Engineer: The target is the HTH-type transcriptional regulator SarZ, from Bacillota: MENREVLEKKSESISNYIRECSGIIHEKGHSIAEEYGLTYDQYHILLYLRHQTNPPSINTISEKFNRAQNTISEKISRLEEKNLVEKIDDKLDRRITRVIITEKGNQLIKTIRKERNVRIVYNALETMNEKEIDSLLSNLNKLYDNLKEGD

The starting minibinder is: GKIRKRYKELKELIKEYGKEADSDSEAFFFGKILDYIEKKEKANPDDKEAFRKVLFFLLDMVDDALDEVTDEKGKEVVKKIREIVLDFIAVV

A model of the two together, with the target as the first chain:
């Protein structure tokens, strides 16, 4: 009874910390896009474009982001200057401009995300000694293996 | 306020989809999203710009999840959340 209750309390605490740490890493890592020269809006436009089956028009992007067309058009032009997106004419109506993310744009998002995950954790670990870090890594690895195998 | 109502609507929709979660990873993802929303709501319950920032952070969380999920059922769940978030962005 006592050991079961202690394990249940520790399980709750560990689960909560994992969830909260994940959220903090994500929130703090948002600023890394600015170090790569992307404004807040430019970063999120790229995220939107990554999962579109068909290239959206500038009007569609404007509606989805609840922003004026001229504002979106300017942001797209800046992204195009960086080779992160391409403007293409609609096949049926050349007055319509459609936008597609480039391979460079996709790779930049992946790079930002990878660096976000490593850098935020690295900075947090700097306040811990080597023994504490090694113990944390070992125990997290053991927990991960147990969770992955459905044990 | 209008933003308090938006927070309530967003949480209700995400909770409703969470009831249909079939796996531990789906339940974990829903819990992570709801915890984030509730934390930001508590800090800033009536601020339109703050709520809009919450929606864009959720879009980032969804994009991250889409890169990691390998099964089609899991992808469908995350894509439903993405559409909900985009719908709210469009009206805020």
């Amino acid at each position: 009874m006592e050991n079961r209750e202690v394990l249940e309390k520790k399980s709750e605490s560990i689960s909560n910390y994992i969830r909260e740490c994940s959220g903090i890493i994500h929130e703090k890592g948002h600023s890394i896009a600015e170090e790569y020269g992307l404004t807040y809006d430019q970063y999120h436009i790229l995220l939107y474009l990554r999962h579109q089956t068909n290239p959206p028009s500038i009007n569609t992007i404007s509606e989805k982001f609840n922003r004026a067309q001229n504002t979106i058009s300017e942001k797209i032009s800046r992204l195009e200057e960086k080779n992160l997106v391409e403007k293409i004419d609609d096949k049926l109506d050349r007055r319509i401009t459609r936008v597609i993310i480039t391979e460079k744009g996709n790779q930049l998002i992946k790079t930002i995300r990878k660096e976000r995950n490593v850098r935020i954790v690295y900075n947090a670990l700097e306040t811990m000694n080597e023994k504490e870090i090694d113990s944390l890594l070992s125990n997290l690895n053991k927990l991960y293996d147990n969770l992955k195998e459905g044990d | 306020g209008k933003i308090r109502k938006r927070y309530k609507e967003l949480k209700e929709l995400i909770k409703e989809y969470g009831k249909e979660a079939d796996s531990d990873s789906e339940a974990f993802f829903f819990g992570k999203i709801l915890d984030y929303i509730e934390k930001k709501e508590k800090a800033n319950p009536d601020d339109k710009e703050a709520f809009r920032k919450v929606l864009f952070f959720l879009l980032d969380m969804v994009d991250d999840a889409l890169d990691e999920v390998t099964d089609e059922k899991g992808k469908e769940v995350v894509k439903k959340i993405r559409e909900i978030v985009l719908d709210f962005i469009a009206v805020v």

Analyst: Every structure and effect here comes from comparing computed models, not from measurement.

Engineer: The first replacement is L66A, in binder helix 3, where leucine rests against target H51. Is that predicted to be favourable for binding?

Analyst: No, strongly unfavourable, so the starting design remains the parent. The binder can no longer be placed on the target with confidence. Alanine is probably too short to cover the H51 ring.

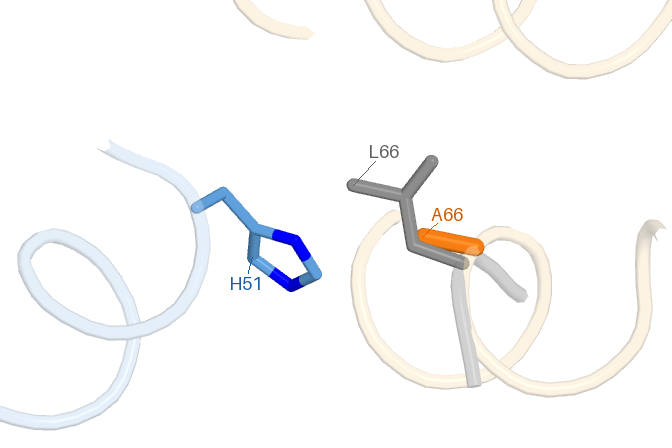
Binder L66A beside H51, with the old side chain gray, the new one orange and target residues blue. Throughout, dashed lines are the polar contacts of just the one model drawn; a bond that most other predictions lack is treated as absent in the text.

Engineer: Binder D64, in helix 3, forms salt bridges with target R113 and R116. Does D64E gain or lose predicted affinity?

Analyst: It gains, and becomes the parent. Glutamate keeps the R116 bridge, lies against R113 without bridging it, and hydrogen-bonds to target H26. Its extra methylene may give the acid a more comfortable reach. Elsewhere, binder K39 pairs with target E20, and binder F57 leaves target H30.

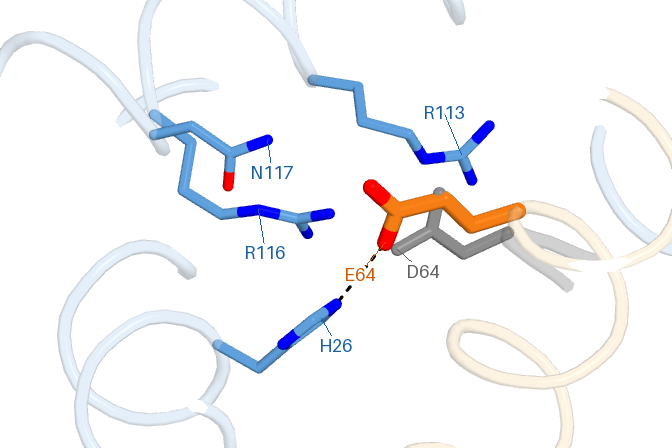
Binder D64E among target H26, R113, R116 and N117.

Engineer: K39F+E64D changes that helix 2 lysine paired with target E20, and shortens the glutamate again. Does predicted binding go down?

Analyst: Yes, sharply, and the parent stays. F39 lies against target R19 and E20 but cannot pair with a charge, while D64 holds only target R113. Binder F28 and K32 also lose contact with R19. The missing salt bridges may matter, though neither replacement can be blamed alone.

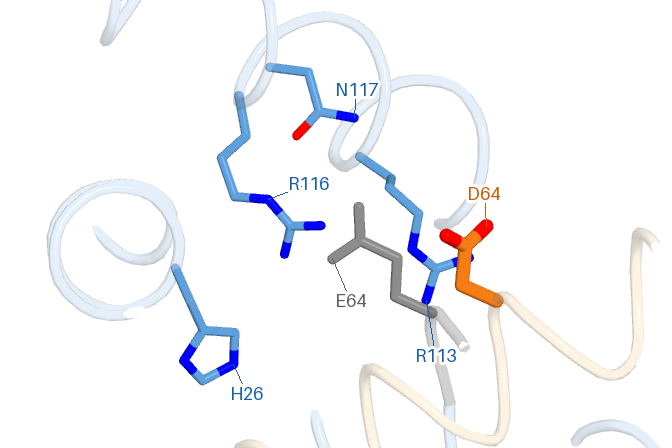
Binder E64D with target H26, R113, R116 and N117.

Engineer: In helix 3, binder F57 touches target H26 and E27, and binder L66 touches target H51. Is F57R+L66F expected to favour binding?

Analyst: No, it is very unfavourable and is dropped. No reliable bound arrangement emerges, so there are no contacts to explain the result. Arginine adds positive charge to a helix facing several target arginines, and phenylalanine may crowd H51; either could contribute.

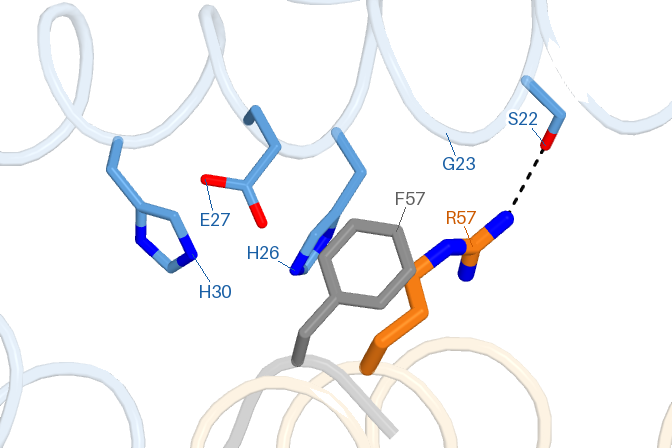
Binder F57R near target G23, H26, E27 and H30.

Engineer: E64D+R82F shortens the acid by target H26, R113 and R116, and replaces a helix 4 arginine that touches target H51 and hydrogen-bonds to the target Y48 backbone. Is modelled affinity gained or lost?

Analyst: It is lost, so the parent stands. F82 lies against Y48 and H51 without the backbone bond, and binder D60 loses its bridge to R113. D64 reaches H26 and both arginines here, so the H26 bond alone is unlikely to explain glutamate's earlier advantage. The two effects cannot be separated.

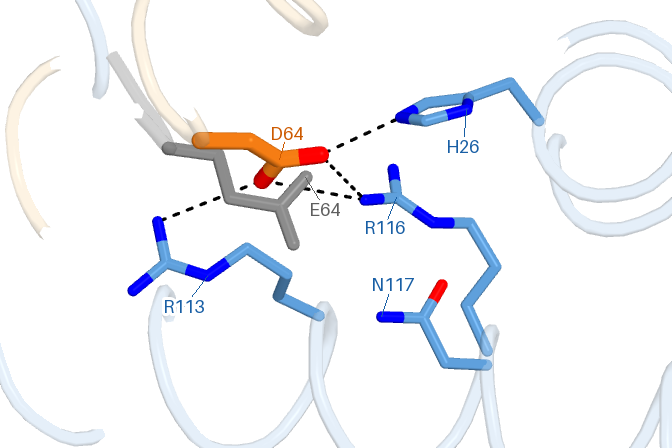
Binder E64D facing target H26, R113 and R116.

Engineer: Binder D24, in helix 2, has no lasting target contact, while F56, in helix 3, sits against target Y40, H44 and F65. After D24S+F56L, does computed binding go down?

Analyst: No, it goes up, and both replacements enter the parent. S24 still makes no lasting contact. L56 keeps the same neighbours, and its backbone hydrogen-bonds to H44. A smaller hydrophobic side chain may settle more easily among those rings, but S24 could contribute indirectly.

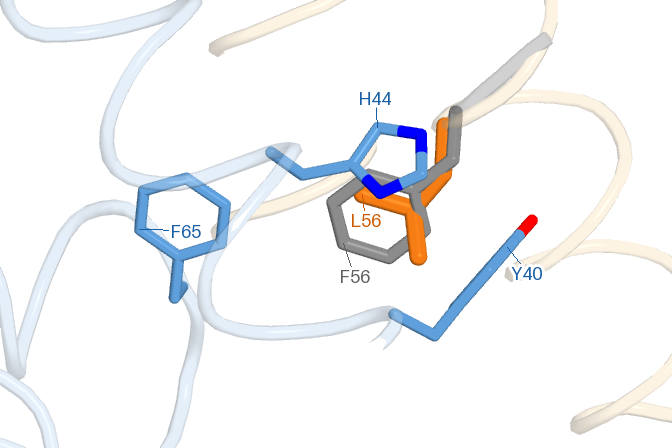
Binder F56L against target Y40, H44 and F65.

Engineer: Binder A90, in helix 4, touches target K64, and their backbones share a hydrogen bond. Is A90S a favourable change in the prediction?

Analyst: It is neutral and is not kept. Serine preserves both interactions, although binder L59 slips off target L47. The bond belongs to the backbone, which probably explains why adding a small hydroxyl matters little.

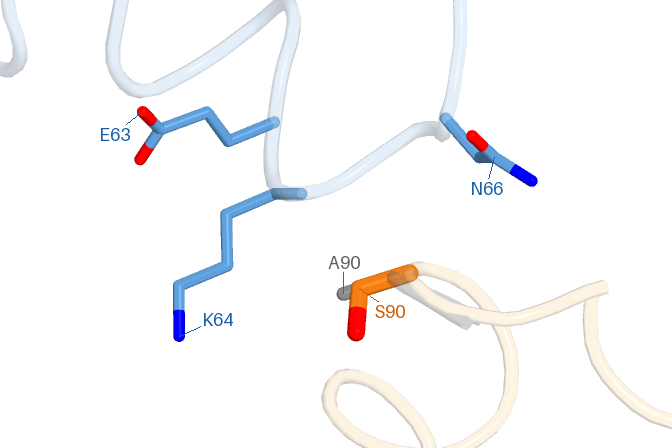
Binder A90S beside target E63, K64 and N66.

Engineer: L56F+D60Y restores the ring by target Y40, H44 and F65, and replaces a helix 3 aspartate. That acid hydrogen-bonds to target Y43, touches L47 and bridges R113 and R116. Does the variant gain or lose predicted affinity?

Analyst: It loses heavily and is discarded, with no trustworthy placement on the target. Earlier parents accommodate F56, so suspicion falls on Y60, although it is not tested alone. Tyrosine would put a bulky neutral ring where a compact acid meets positive charges.

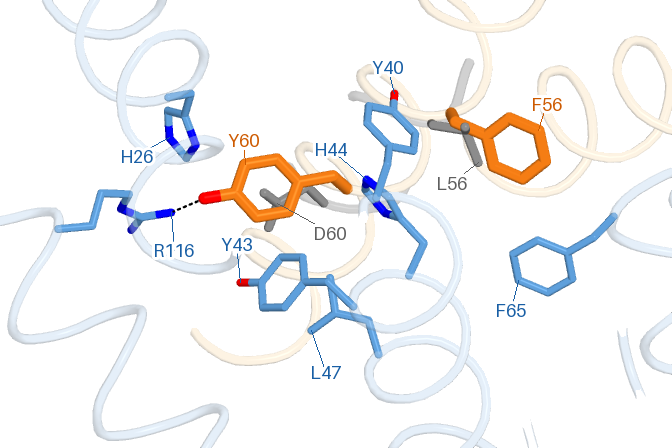
Binder L56F+D60Y amid target Y40, Y43, H44, L47, F65 and R116.

Engineer: Binder S25, in helix 2, has no stable target partner, and binder F57 lies against target H26 and E27. Does modelled binding fall with S25T+F57L?

Analyst: No, it stays about level, and the parent is unchanged. T25 grazes target D151, L57 keeps H26 and E27, and binder L56 loses target F65. Position 57 apparently does not require an aromatic ring.

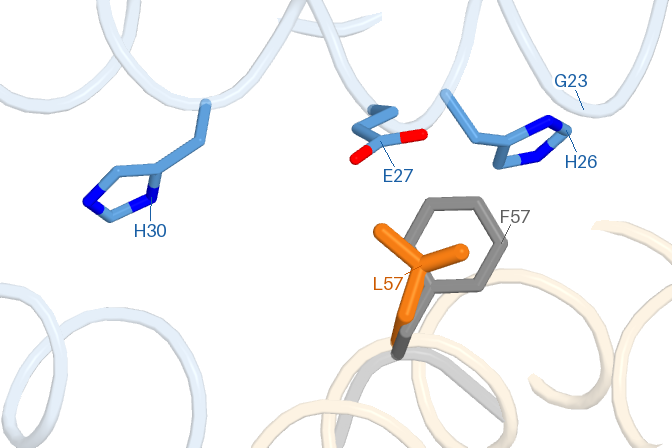
Binder F57L near target G23, H26, E27 and H30.

Engineer: F57Y+L59Q changes that same phenylalanine and a helix 3 leucine touching target L47. Is it predicted to help binding?

Analyst: It neither helps nor harms, and is not carried forward. Y57 touches only target H26. Q59 keeps L47 and hydrogen-bonds to the side chain and backbone of target H44. However, binder L56 loses its H44 bond and its contact with target F65, and binder R52 comes off target R67. Gains and losses may cancel.

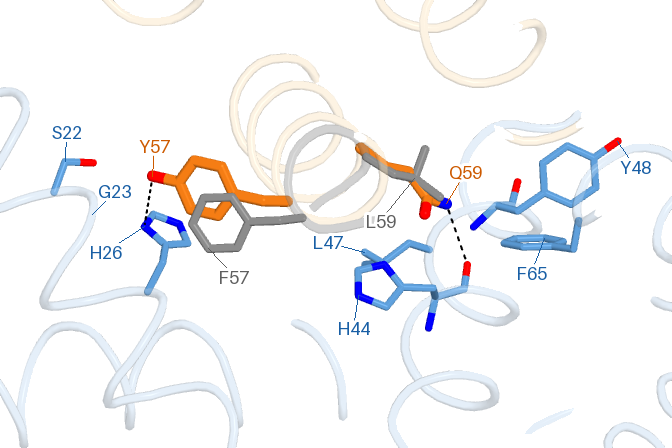
Binder F57Y+L59Q with target H26, H44, L47 and F65.

Engineer: A90P replaces the alanine whose backbone bonds to target K64. Does it gain or lose computed affinity?

Analyst: It loses, so alanine stays. Proline still touches K64, but the backbone bond disappears, and a new salt bridge from binder D87 to K64 does not make up the loss. Proline lacks an amide hydrogen and strains helices, which could explain why it fares worse than serine.

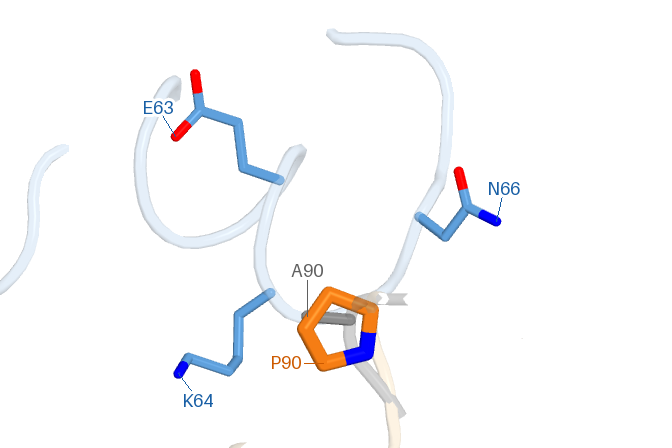
Binder A90P beside target E63, K64 and N66.

Engineer: Binder D35, in helix 2, bridges target R19 but sits near the like charge of target E20. Does predicted binding drop after D35S?

Analyst: No, it holds roughly level, and the parent keeps D35. Serine has no persistent target contact. Removing an attraction and a repulsion together may leave little net change.

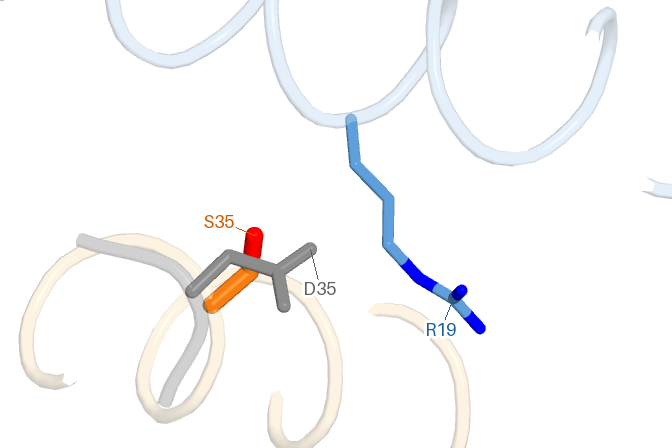
Binder D35S opposite target R19.

Engineer: F57T+R82F replaces the ring against target H26 and E27, and the arginine bonded to the target Y48 backbone. Is that favourable for modelled binding?

Analyst: Yes, favourable, and this becomes the parent. T57 only brushes H26 and E27, while binder Y36 now lies against target G23 and E27 and hydrogen-bonds to E27. F82 covers target Y48 and H51. Binder L56, L59 and D63 lose packing against target F65, L47 and R50, respectively.

Threonine may make room for Y36, and phenylalanine plausibly suits the two target rings. Neither earns the credit alone, particularly as R82F also appears in a losing pair with E64D.

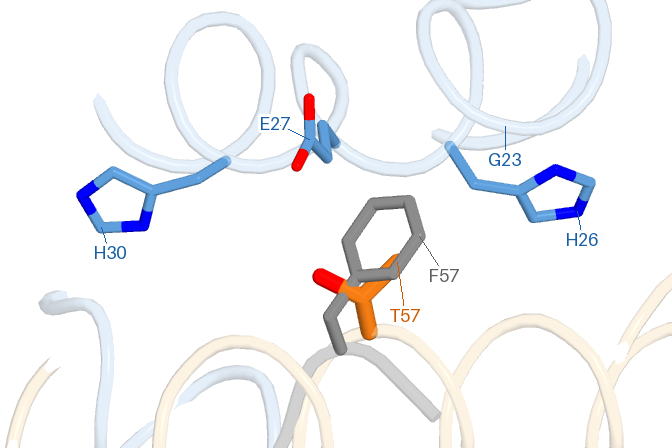
Binder F57T near target G23, H26, E27 and H30.

Engineer: Binder E64 contacts target H26, R113 and R116, and binder L66 covers target H51. Does E64H+L66G gain or lose expected affinity?

Analyst: It loses, and the parent stays. Histidine keeps the H26 bond and R113 contact but lacks the R116 salt bridge. Glycine lets go of H51, and binder Y36 loses target G23. Lost charge, lost packing and a more flexible helix could all contribute.

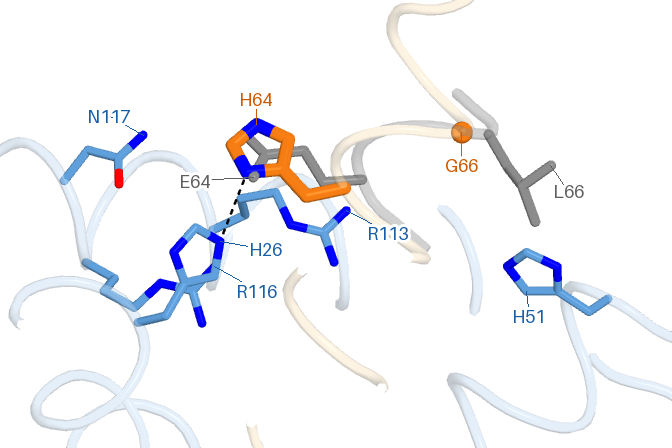
Binder E64H+L66G with target H26, H51, R113 and R116.

Engineer: Binder G31, in helix 2, scarcely reaches target R19, and binder A90 holds target K64. With G31E+A90S, does predicted binding go down?

Analyst: No, it is about level, and neither is kept. E31 forms a salt bridge with R19, and S90 retains alanine's contacts. The new pairing may only just repay the cost of drawing its charges away from water.

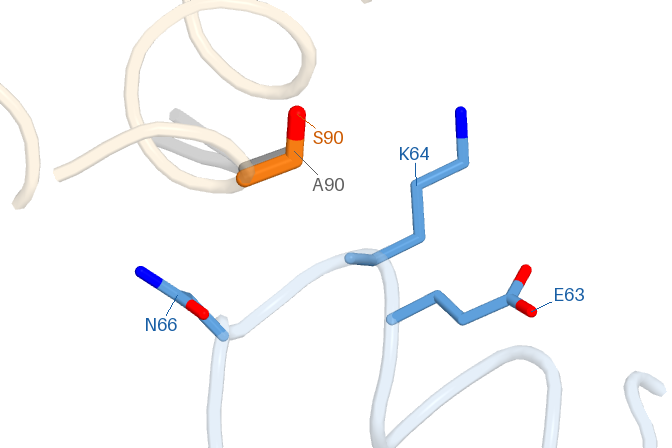
Binder A90S next to target E63, K64 and N66.

Engineer: G31E+D35S changes both the glycine near target R19 and the aspartate bridging it. Is that computed to favour binding?

Analyst: It is neutral, leaving the parent in place. Both new side chains only skim R19. As in the round with D35S alone, a salt bridge to this arginine appears dispensable.

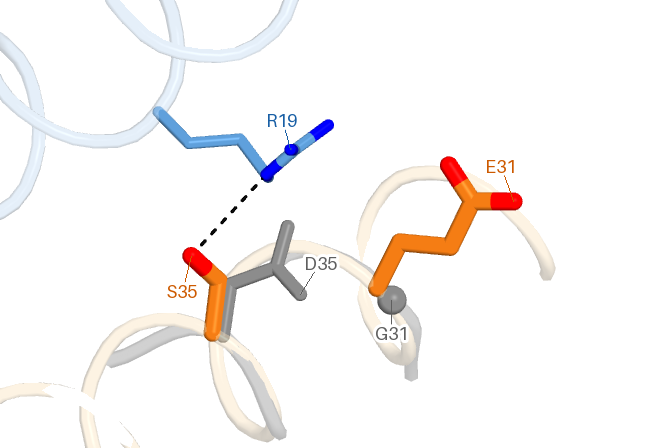
Binder G31E+D35S around target R19.

Engineer: Binder K32, in helix 2, makes only glancing contact with target S22 and H26. Does K32L gain or lose predicted affinity?

Analyst: Neither; it is essentially unchanged, and lysine stays. Leucine settles against S22, but a small polar serine probably offers it little hydrophobic surface.

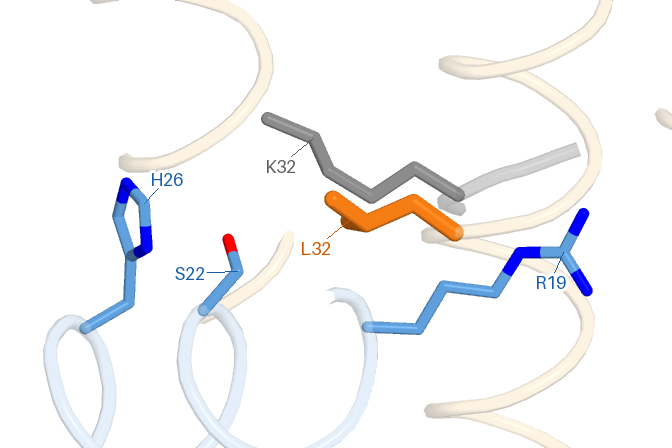
Binder K32L near target R19, S22 and H26.

Engineer: Which design comes out best overall?

Analyst: The one carrying D24S+F56L+F57T+D64E+R82F. It is predicted to bind far better than the start, with a confidently modelled interface. Its sequence is: GKIRKRYKELKELIKEYGKEADSSSEAFFFGKILDYIEKKEKANPDDKEAFRKVLLTLLDMVDEALDEVTDEKGKEVVKKIFEIVLDFIAVV

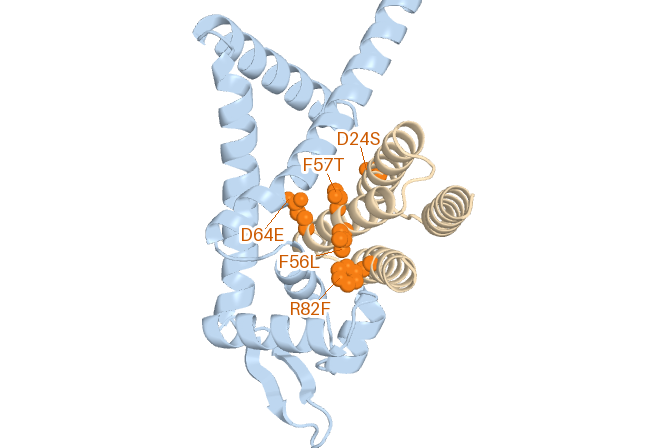
The final complex, with the target pale blue, the binder pale orange and side chains that differ from the start as orange spheres.

Engineer: What does this target want from a binder?

Analyst: The predictions favour an acidic face on helix 3, with binder D60, D63, E64 and D67 meeting target R50, R113 and R116. Glutamate is preferred to aspartate at 64, while the case for D63 and D67 rests on contacts alone.

Around those charges, they favour hydrophobic side chains against the target's rings: binder L56 on Y40 and H44, L66 on H51, and F82 on Y48 and H51, supported by the untested L86 and I89. A small residue at binder 57 works alongside F82, with binder Y36 reaching target E27. The preferences at 56, 57 and 82 all come from paired replacements. Binder 90 suits alanine or serine, which preserve the backbone bond to target K64.

The predictions argue against shrinking binder L66 or putting proline at 90 and, less certainly because they come in pairs, against aromatic residues at 39, 60 or 66, histidine at 64 and arginine at 57. Adjusting binder 31, 32 or 35 near target R19 and S22 makes little predicted difference.